Binder replacements against a HicA family toxin

The target is a type II toxin-antitoxin system HicA family toxin from Hyphomicrobiales.

Target sequence: MGKTIEKMRANPKADWRIRDVEKACREAGAKFAAPPGGGSHFYVKMDGKRDRLTVPAHKPIKPHYIRQLIRYLQNPDTEL

Starting minibinder sequence: DIERLMRLLDKLDKIPMPKSMKKLIKKIKKAAKKGDYDKAERIANRFYRAINKLASKASSKAEFKTVNKIADLAEEVFDEIEEMLEQ

Modelled complex:
């Protein structure tokens, strides 16, 4: 669907940064927020999903988190 | 190394969290002591999903700060397990 997500799917091991996660969320219509109490994990929320997704801002963002982000944003009936 | 993984899991166990999540920490430790790092990784993924549920219920700054502490240590646990799997 989104350009950034397609690039992430093609290469989850690339040098993805928290800014790229924000862009992917924007393209997918998901909310992207810094943690209210501070910290290194950002929150993603998509309407219709039960849970938030936590994503570390530590660079580089490991492929494990990129793959979880792709699953979260692309499939409303995908298990996390 | 296994000693560092155990220290990280012990730090994680000191943070307030639901009992079900504490049980997952114990299961990760048990799998890792047996050298079953594939199992340890699967349980760590269950723990990550539990973090996301905890984050969804959080409403105060203190609750979000606790979630972030848990998530930071869990990230380090994942890193150690992944290193052991590379061997």
């Amino acid at each position: 669907m989104g350009k950034t997500i397609e690039k992430m799917r093609a290469n989850p091991k690339a040098d993805w940064r928290i800014r790229d996660v924000e862009k992917a969320c924007r393209e997918a219509g998901a909310k992207f927020a810094a943690p209210p109490g501070g910290g290194s994990h950002f929150y993603v929320k998509m309407d219709g999903k039960r849970d938030r997704l936590t994503v570390p801002a530590h660079k580089p963002i490991k492929p494990h988190y990129i793959r979880q982000l792709i699953r979260y944003l692309q499939n409303p009936d995908t298990e996390l | 190394d296994i000693e560092r993984l155990m220290r990280l899991l012990d730090k994680l166990d000191k943070i307030p969290m639901p009992k079900s999540m504490k049980k997952l920490i114990k299961k990760i430790k048990k799998a890792a002591k047996k050298g079953d790092y594939d199992k340890a990784e699967r349980i760590a993924n269950r723990f990550y999903r539990a973090i996301n549920k905890l984050a969804s219920k959080a409403s105060s700054k203190a609750e979000f700060k606790t979630v972030n502490k848990i998530a930071d240590l869990a990230e380090e646990v994942f890193d150690e397990i992944e290193e052991m799997l590379e061997q």

All structures and binding effects here are computed estimates that experiments would have to confirm.

The first variant makes N52F, A55Y, S56D and D79W in the starting design. Binder Asn52 hydrogen-bonds to target Thr54, Ala55 and Ser56 bond to target Arg52, and Asp79 pairs with target Lys62. What happens to binding?

Prediction: Decline, and a large one. The binder cannot be placed reliably. Bulky rings may crowd the target's strand, though no single replacement can be blamed.

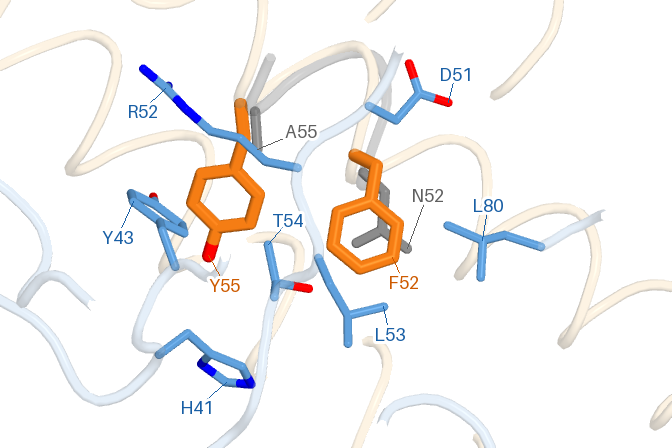
N52F and A55Y overlaid on the earlier pose near target Arg52, Leu53 and Thr54, with old side chains gray, new ones orange and target residues blue. Only one of the repeated predictions is pictured each time, with dashes for its possible hydrogen bonds; only those that persist from model to model count as bonds in the text.

Next come Y48F and N52Q. Binder Tyr48, in helix 3, lies against target Leu53, Tyr65 and Gln68 and, like Asn52, bonds to target Thr54's backbone. Does the pair reduce affinity?

Prediction: Yes, sharply. No dependable pose emerges. Removing a hydroxyl and lengthening an amide may disturb both links to that backbone.

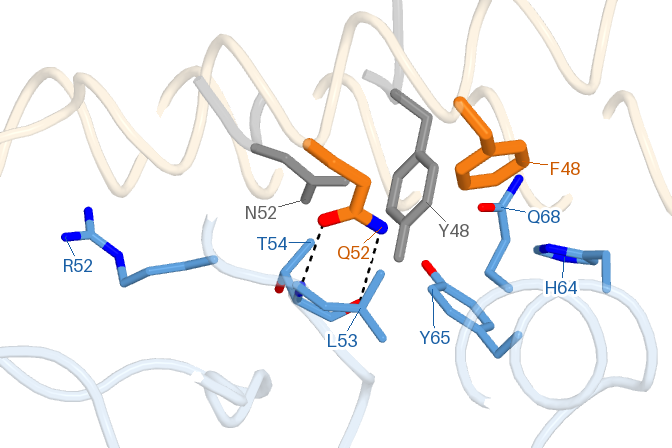
N52Q and Y48F near target Leu53, Thr54 and Tyr65.

In binder helix 4, Asp72 bonds to target Ser40 and His41, while Glu75 touches target Pro56 and Tyr65 and bonds to His58. Do D72N and E75D undermine what the running best does well?

Prediction: Yes, severely. The binding arrangement becomes uncertain, and either replacement could contribute.

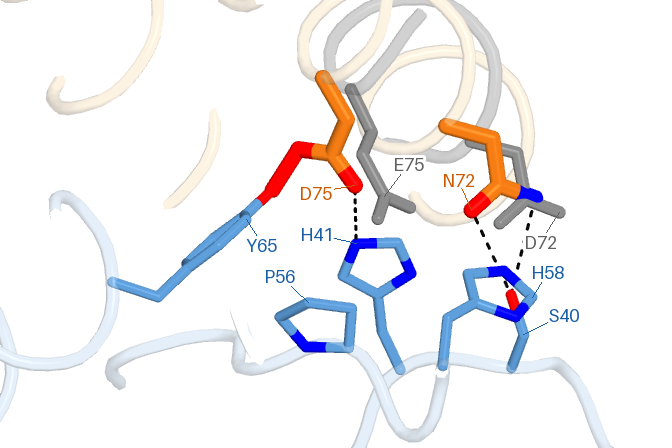
E75D and D72N near target Ser40, His41 and His58.

Now E75D stands alone, shortening the side chain that reaches target Pro56, His58 and Tyr65. Does it impair binding?

Prediction: Yes, binding is impaired, and the pose is unresolved. The charge is unchanged, so glutamate's extra reach probably matters.

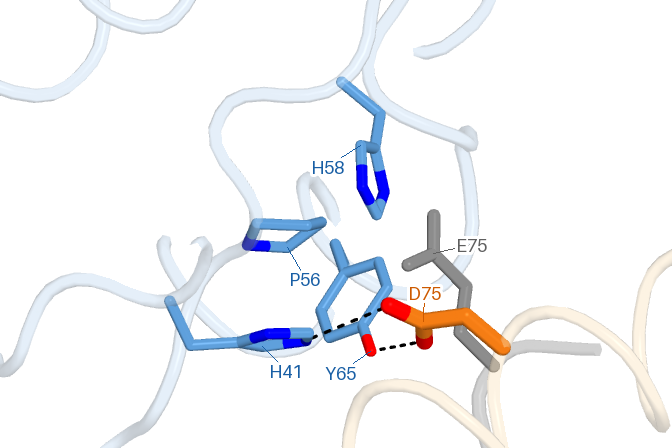
E75D near target Pro56, His58 and Tyr65.

D72N and D79S neutralize the binder acids facing target Ser40 and His41, and target Lys62, respectively. True or false: relative to the running best, they would favor binding.

Prediction: False; binding is about the same, and the starting design stays. Asn72 bonds to both former partners, while Ser79 only grazes target Lys62. Neither charge seems essential here.

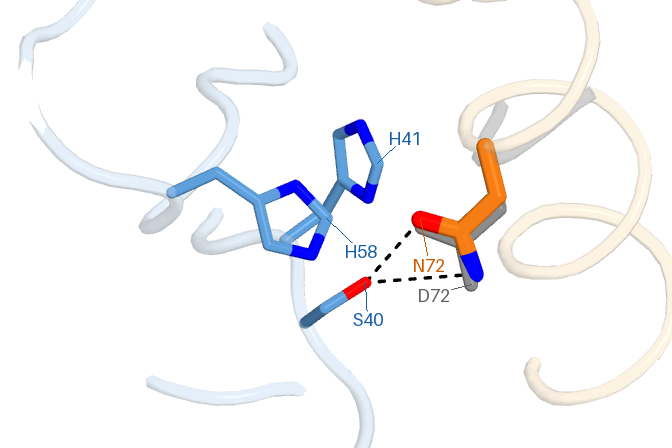
D72N near target Ser40 and His41.

Consider Y48S, R49T, F64Q and E75L. Binder Tyr48 and Glu75 both touch target Tyr65, Phe64 rests against target Pro36, Tyr43 and Arg52, and Arg49 has no lasting contact. What verdict describes the effect on binding?

Prediction: Decline, a steep one. No trustworthy pose is found, plausibly because two aromatic surfaces and an acid disappear together.

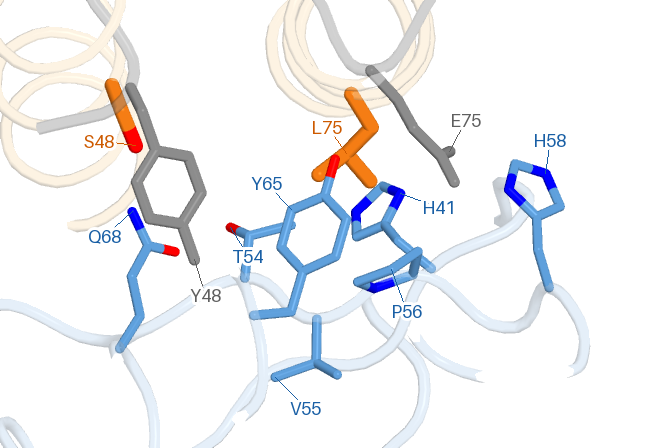
E75L and Y48S near target Thr54, His58 and Tyr65.

Binder Asn68, in helix 4, touches target Gly39 and bonds to Tyr43 and the backbone of Ser40 and His41. Does N68E reduce affinity?

Prediction: Yes, it does. Glu68 holds target Gly39 and Ser40 but loses the bonds to His41 and Tyr43, a loss apparently not offset by binder Phe64 reaching target Pro35. Glutamate may be too long for this loop.

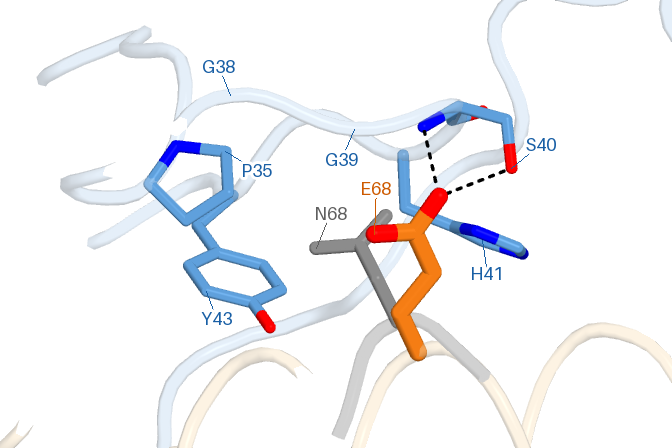
N68E near target Gly39, Ser40, His41 and Tyr43.

K61Y and E75R replace the binder lysine beside target Gly37 and the glutamate bonded to target His58. Do they undermine the running best?

Prediction: Yes, they weaken binding and leave the placement in doubt. Arginine may be unwelcome near target Lys59 and Lys62, although its effect is not isolated.

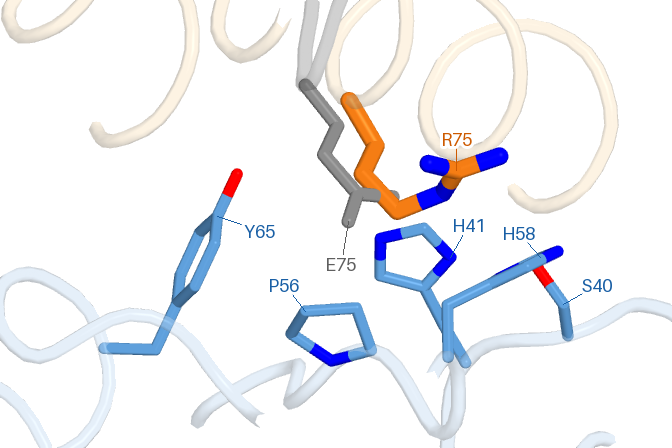
E75R near target Pro56, His58 and Tyr65.

Take R49Y, A55M, N68R and D79N. Binder Arg49 has no regular partner, while Ala55, Asn68 and Asp79 engage the target's Arg52, Ser40 loop and Lys62, respectively. Is binding impaired?

Prediction: Yes, heavily. The complex has no reliable geometry. Long side chains at binder positions 55 and 68 may not fit where short ones sat.

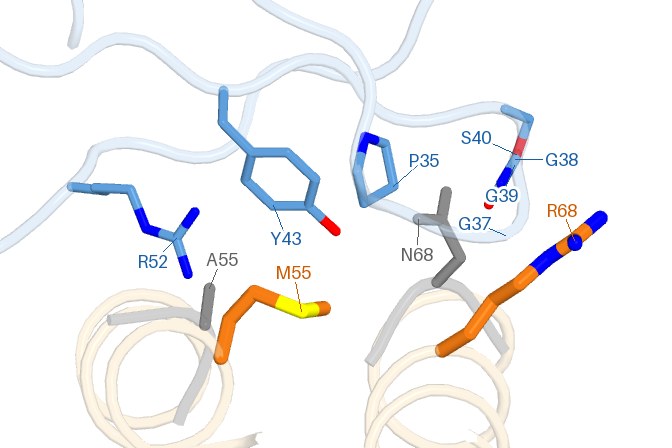
N68R and A55M near target Ser40, Tyr43 and Arg52.

Binder Ala55 bonds through its backbone to target Arg52, and Phe78 leans on target His64. True or false: A55V with F78K would favor binding.

Prediction: False; they would disfavor it, and the pose is uncertain. Branched valine could crowd the strand, or lysine could suit this basic target poorly.

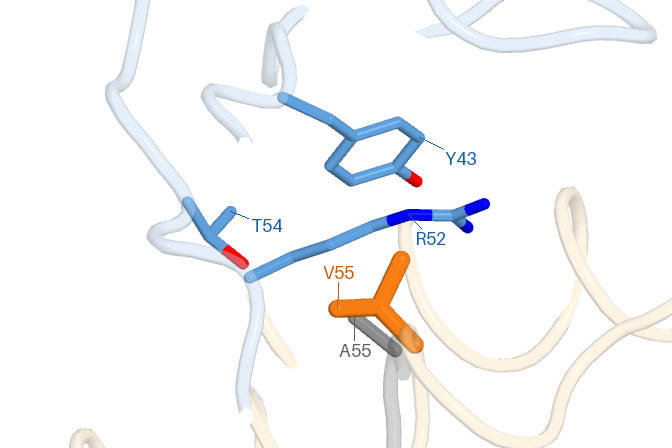
A55V near target Tyr43, Arg52 and Thr54.

N52Y alone replaces the helix 3 amide that touches target Leu53 and bonds to both backbone and side chain of Thr54. How would one word sum up the binding consequence?

Prediction: Decline, by a wide margin. No clear pose remains. A large ring probably cannot reproduce asparagine's compact hydrogen bonding along the strand.

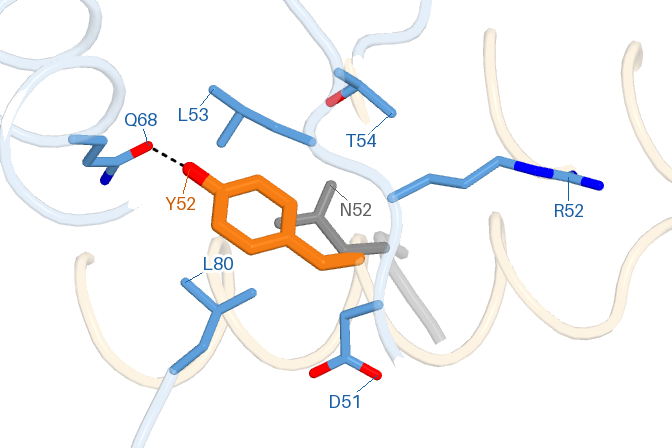
N52Y near target Arg52, Leu53 and Thr54.

Next are Y48I, A55G, E75L and F78L. The old binder residues contact target Tyr65, Arg52, His58 and His64, respectively. Does this set reduce affinity?

Prediction: Yes, affinity falls, with no convincing placement. Lost aromatic surface and the missing acid are both possible causes.

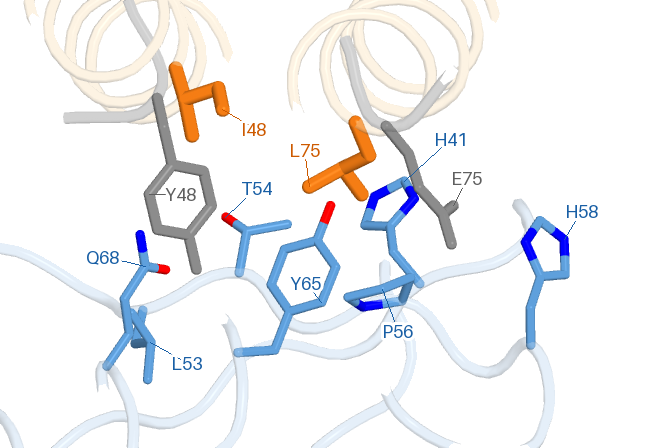
E75L and Y48I near target Leu53, His58 and Tyr65.

F64V shrinks the binder ring against target Pro36, Tyr43 and Arg52, and E75Q neutralizes the acid beside target His58. Do they undermine the running best?

Prediction: Yes, greatly. The docking is unresolved. Valine likely covers too little surface, and glutamine keeps the reach without the charge; their shares are unknown.

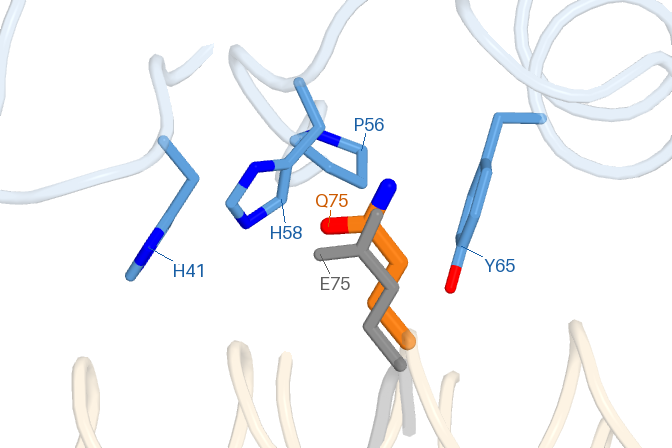
E75Q near target Pro56, His58 and Tyr65.

Now try Y48F, S56G, N68D and F78S. Binder Tyr48, Ser56 and Asn68 bond to the target backbone at Thr54, Arg52 and the Ser40 loop, respectively, and Phe78 touches target His64. Do these replacements impair binding?

Prediction: No, they improve it, and this variant becomes the running best. Binder Phe48 lies against target His64 and Tyr65, Gly56 skims target Arg50 through Arg52, and Ser78 meets target Lys62. Asp68 keeps the loop's backbone bonds and adds one to target His41's side chain.

Elsewhere, binder Asn45, Arg49 and Ile51 reach target His64, Gln68 and Thr54, respectively, while binder Asp72 loses its bond to His41 and Glu75 its hold on Pro56 and His58. The interface seems to resettle. A short acid may suit the loop, but no replacement earns individual credit.

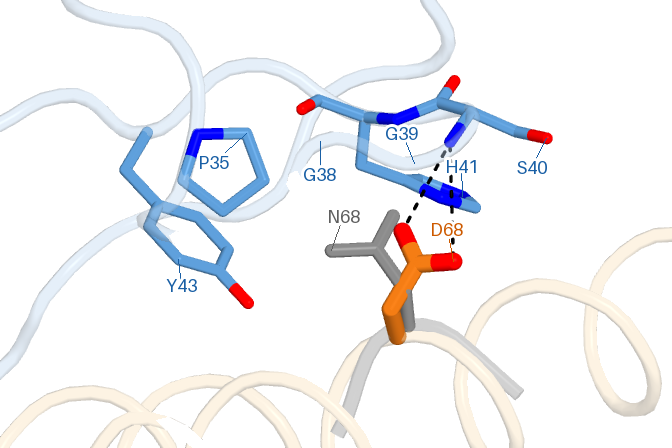
N68D near target Gly39, Ser40 and His41.

Binder Asn45, in helix 3, now touches target His64. True or false: N45L would favor binding.

Prediction: True, and it is carried forward. Leu45 keeps that contact, probably offering the histidine ring a better nonpolar surface. Binder Glu75 and Glu82 also meet target Lys62 as Ser78 leaves it.

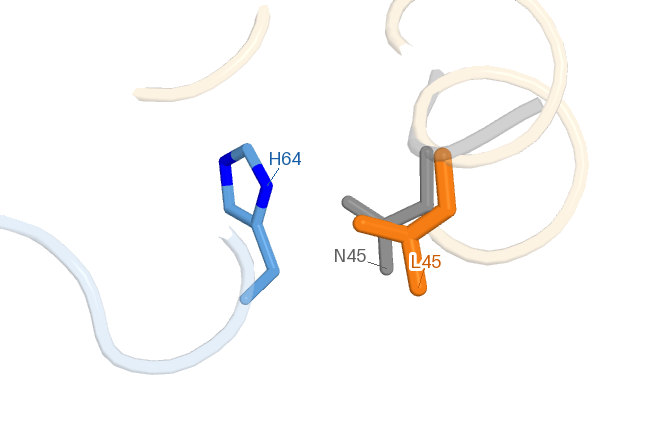
N45L beside target His64.

Binder Gly56 only brushes target Arg50, Asp51 and Arg52. What does G56H do to binding?

Prediction: Decline, a major one, so glycine stays. His56 contacts target Arg50 and Asp51 and bonds to the former's backbone. Despite this and gains elsewhere, binder Asn52 and Ala58 lose their backbone bonds to target Arg52. The ring may pry the binder off that strand.

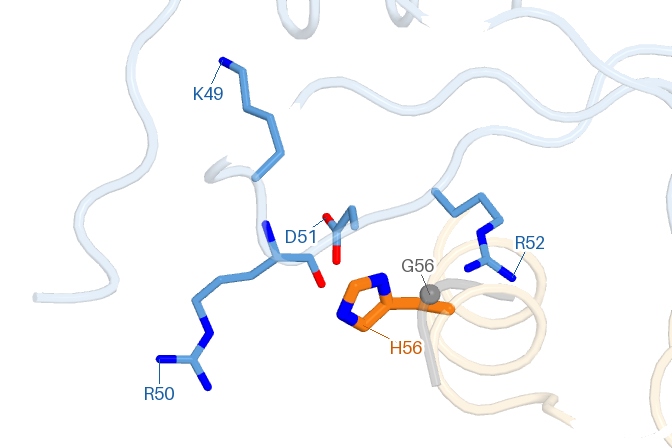
G56H near target Arg50, Asp51 and Arg52.

Binder Ile25, in helix 2, makes no sustained target contact, and Lys53 hardly reaches target Asp51. Do I25V and K53R reduce affinity?

Prediction: No, they raise it, and both join the running best. Arg53 forms a salt bridge with target Asp51 and rests against target Arg50 despite their like charges. The bridge is a plausible cause, but Val25, still without contacts, could contribute indirectly.

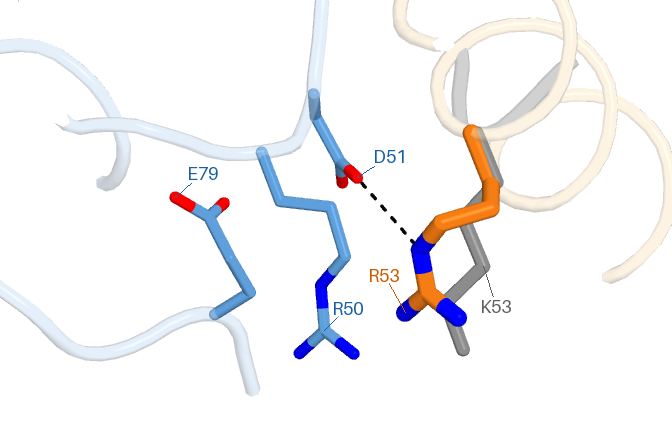
K53R near target Arg50 and Asp51.

Consider F48Y, N52T, A55S and V67T. Binder Phe48 touches target His64 and Tyr65, Asn52 and Ala55 grip the target strand from Arg52 to Thr54, and Val67 grazes target Tyr43 and Thr54. Do these undermine the running best?

Prediction: Yes, badly, so none is kept. Binder Tyr48 retains its contacts, Ser55 keeps its backbone bond and Thr67 remains marginal. Thr52 still touches target Leu53 but loses the bonds to Arg52 and Thr54, which likely outweighs new polar contacts from helix 4.

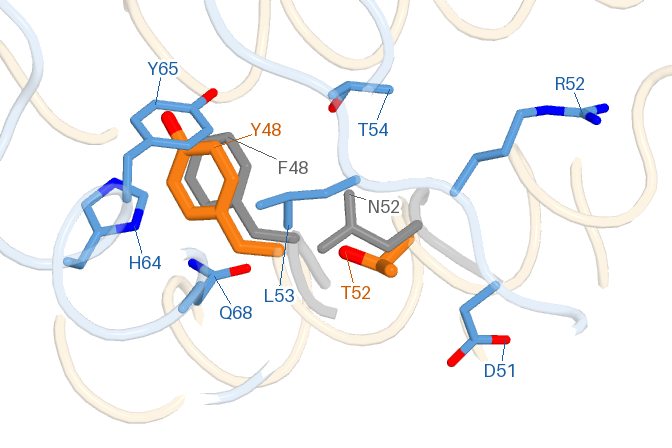
N52T and F48Y near target Arg52, Thr54, His64 and Tyr65.

The overall best carries I25V, N45L, Y48F, K53R, S56G, N68D and F78S. It is predicted to bind far better than the start, with a confidently modelled interface.

Final sequence: DIERLMRLLDKLDKIPMPKSMKKLVKKIKKAAKKGDYDKAERIALRFFRAINRLAGKASSKAEFKTVDKIADLAEEVSDEIEEMLEQ

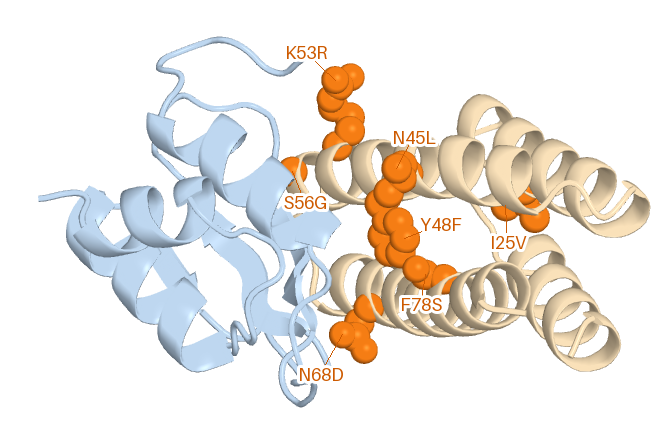
The final complex, with the target pale blue, the binder pale orange and changed side chains as orange spheres.

The predictions favor a binder whose helix 3 fits closely along the target strand from Arg52 to Thr54. That means asparagine at binder position 52, with small residues at 55 and 56. Nonpolar Leu45 and Phe48 cover target His64, and Arg53 can pair with target Asp51.

On helix 4, they favor aromatic Phe64 against target Pro35, Pro36, Tyr43 and Arg52, a short hydrogen-bonding residue such as Asp68 at target Ser40 and His41, and Glu75, which ends up paired with target Lys59 and Lys62. The charges at binder positions 72 and 79 looked dispensable in the starting design. The modelled results argue against rings at 52 or 56, long side chains at 68, a shortened acid at 75, and new contacts that cost hydrogen bonds to the target's strand.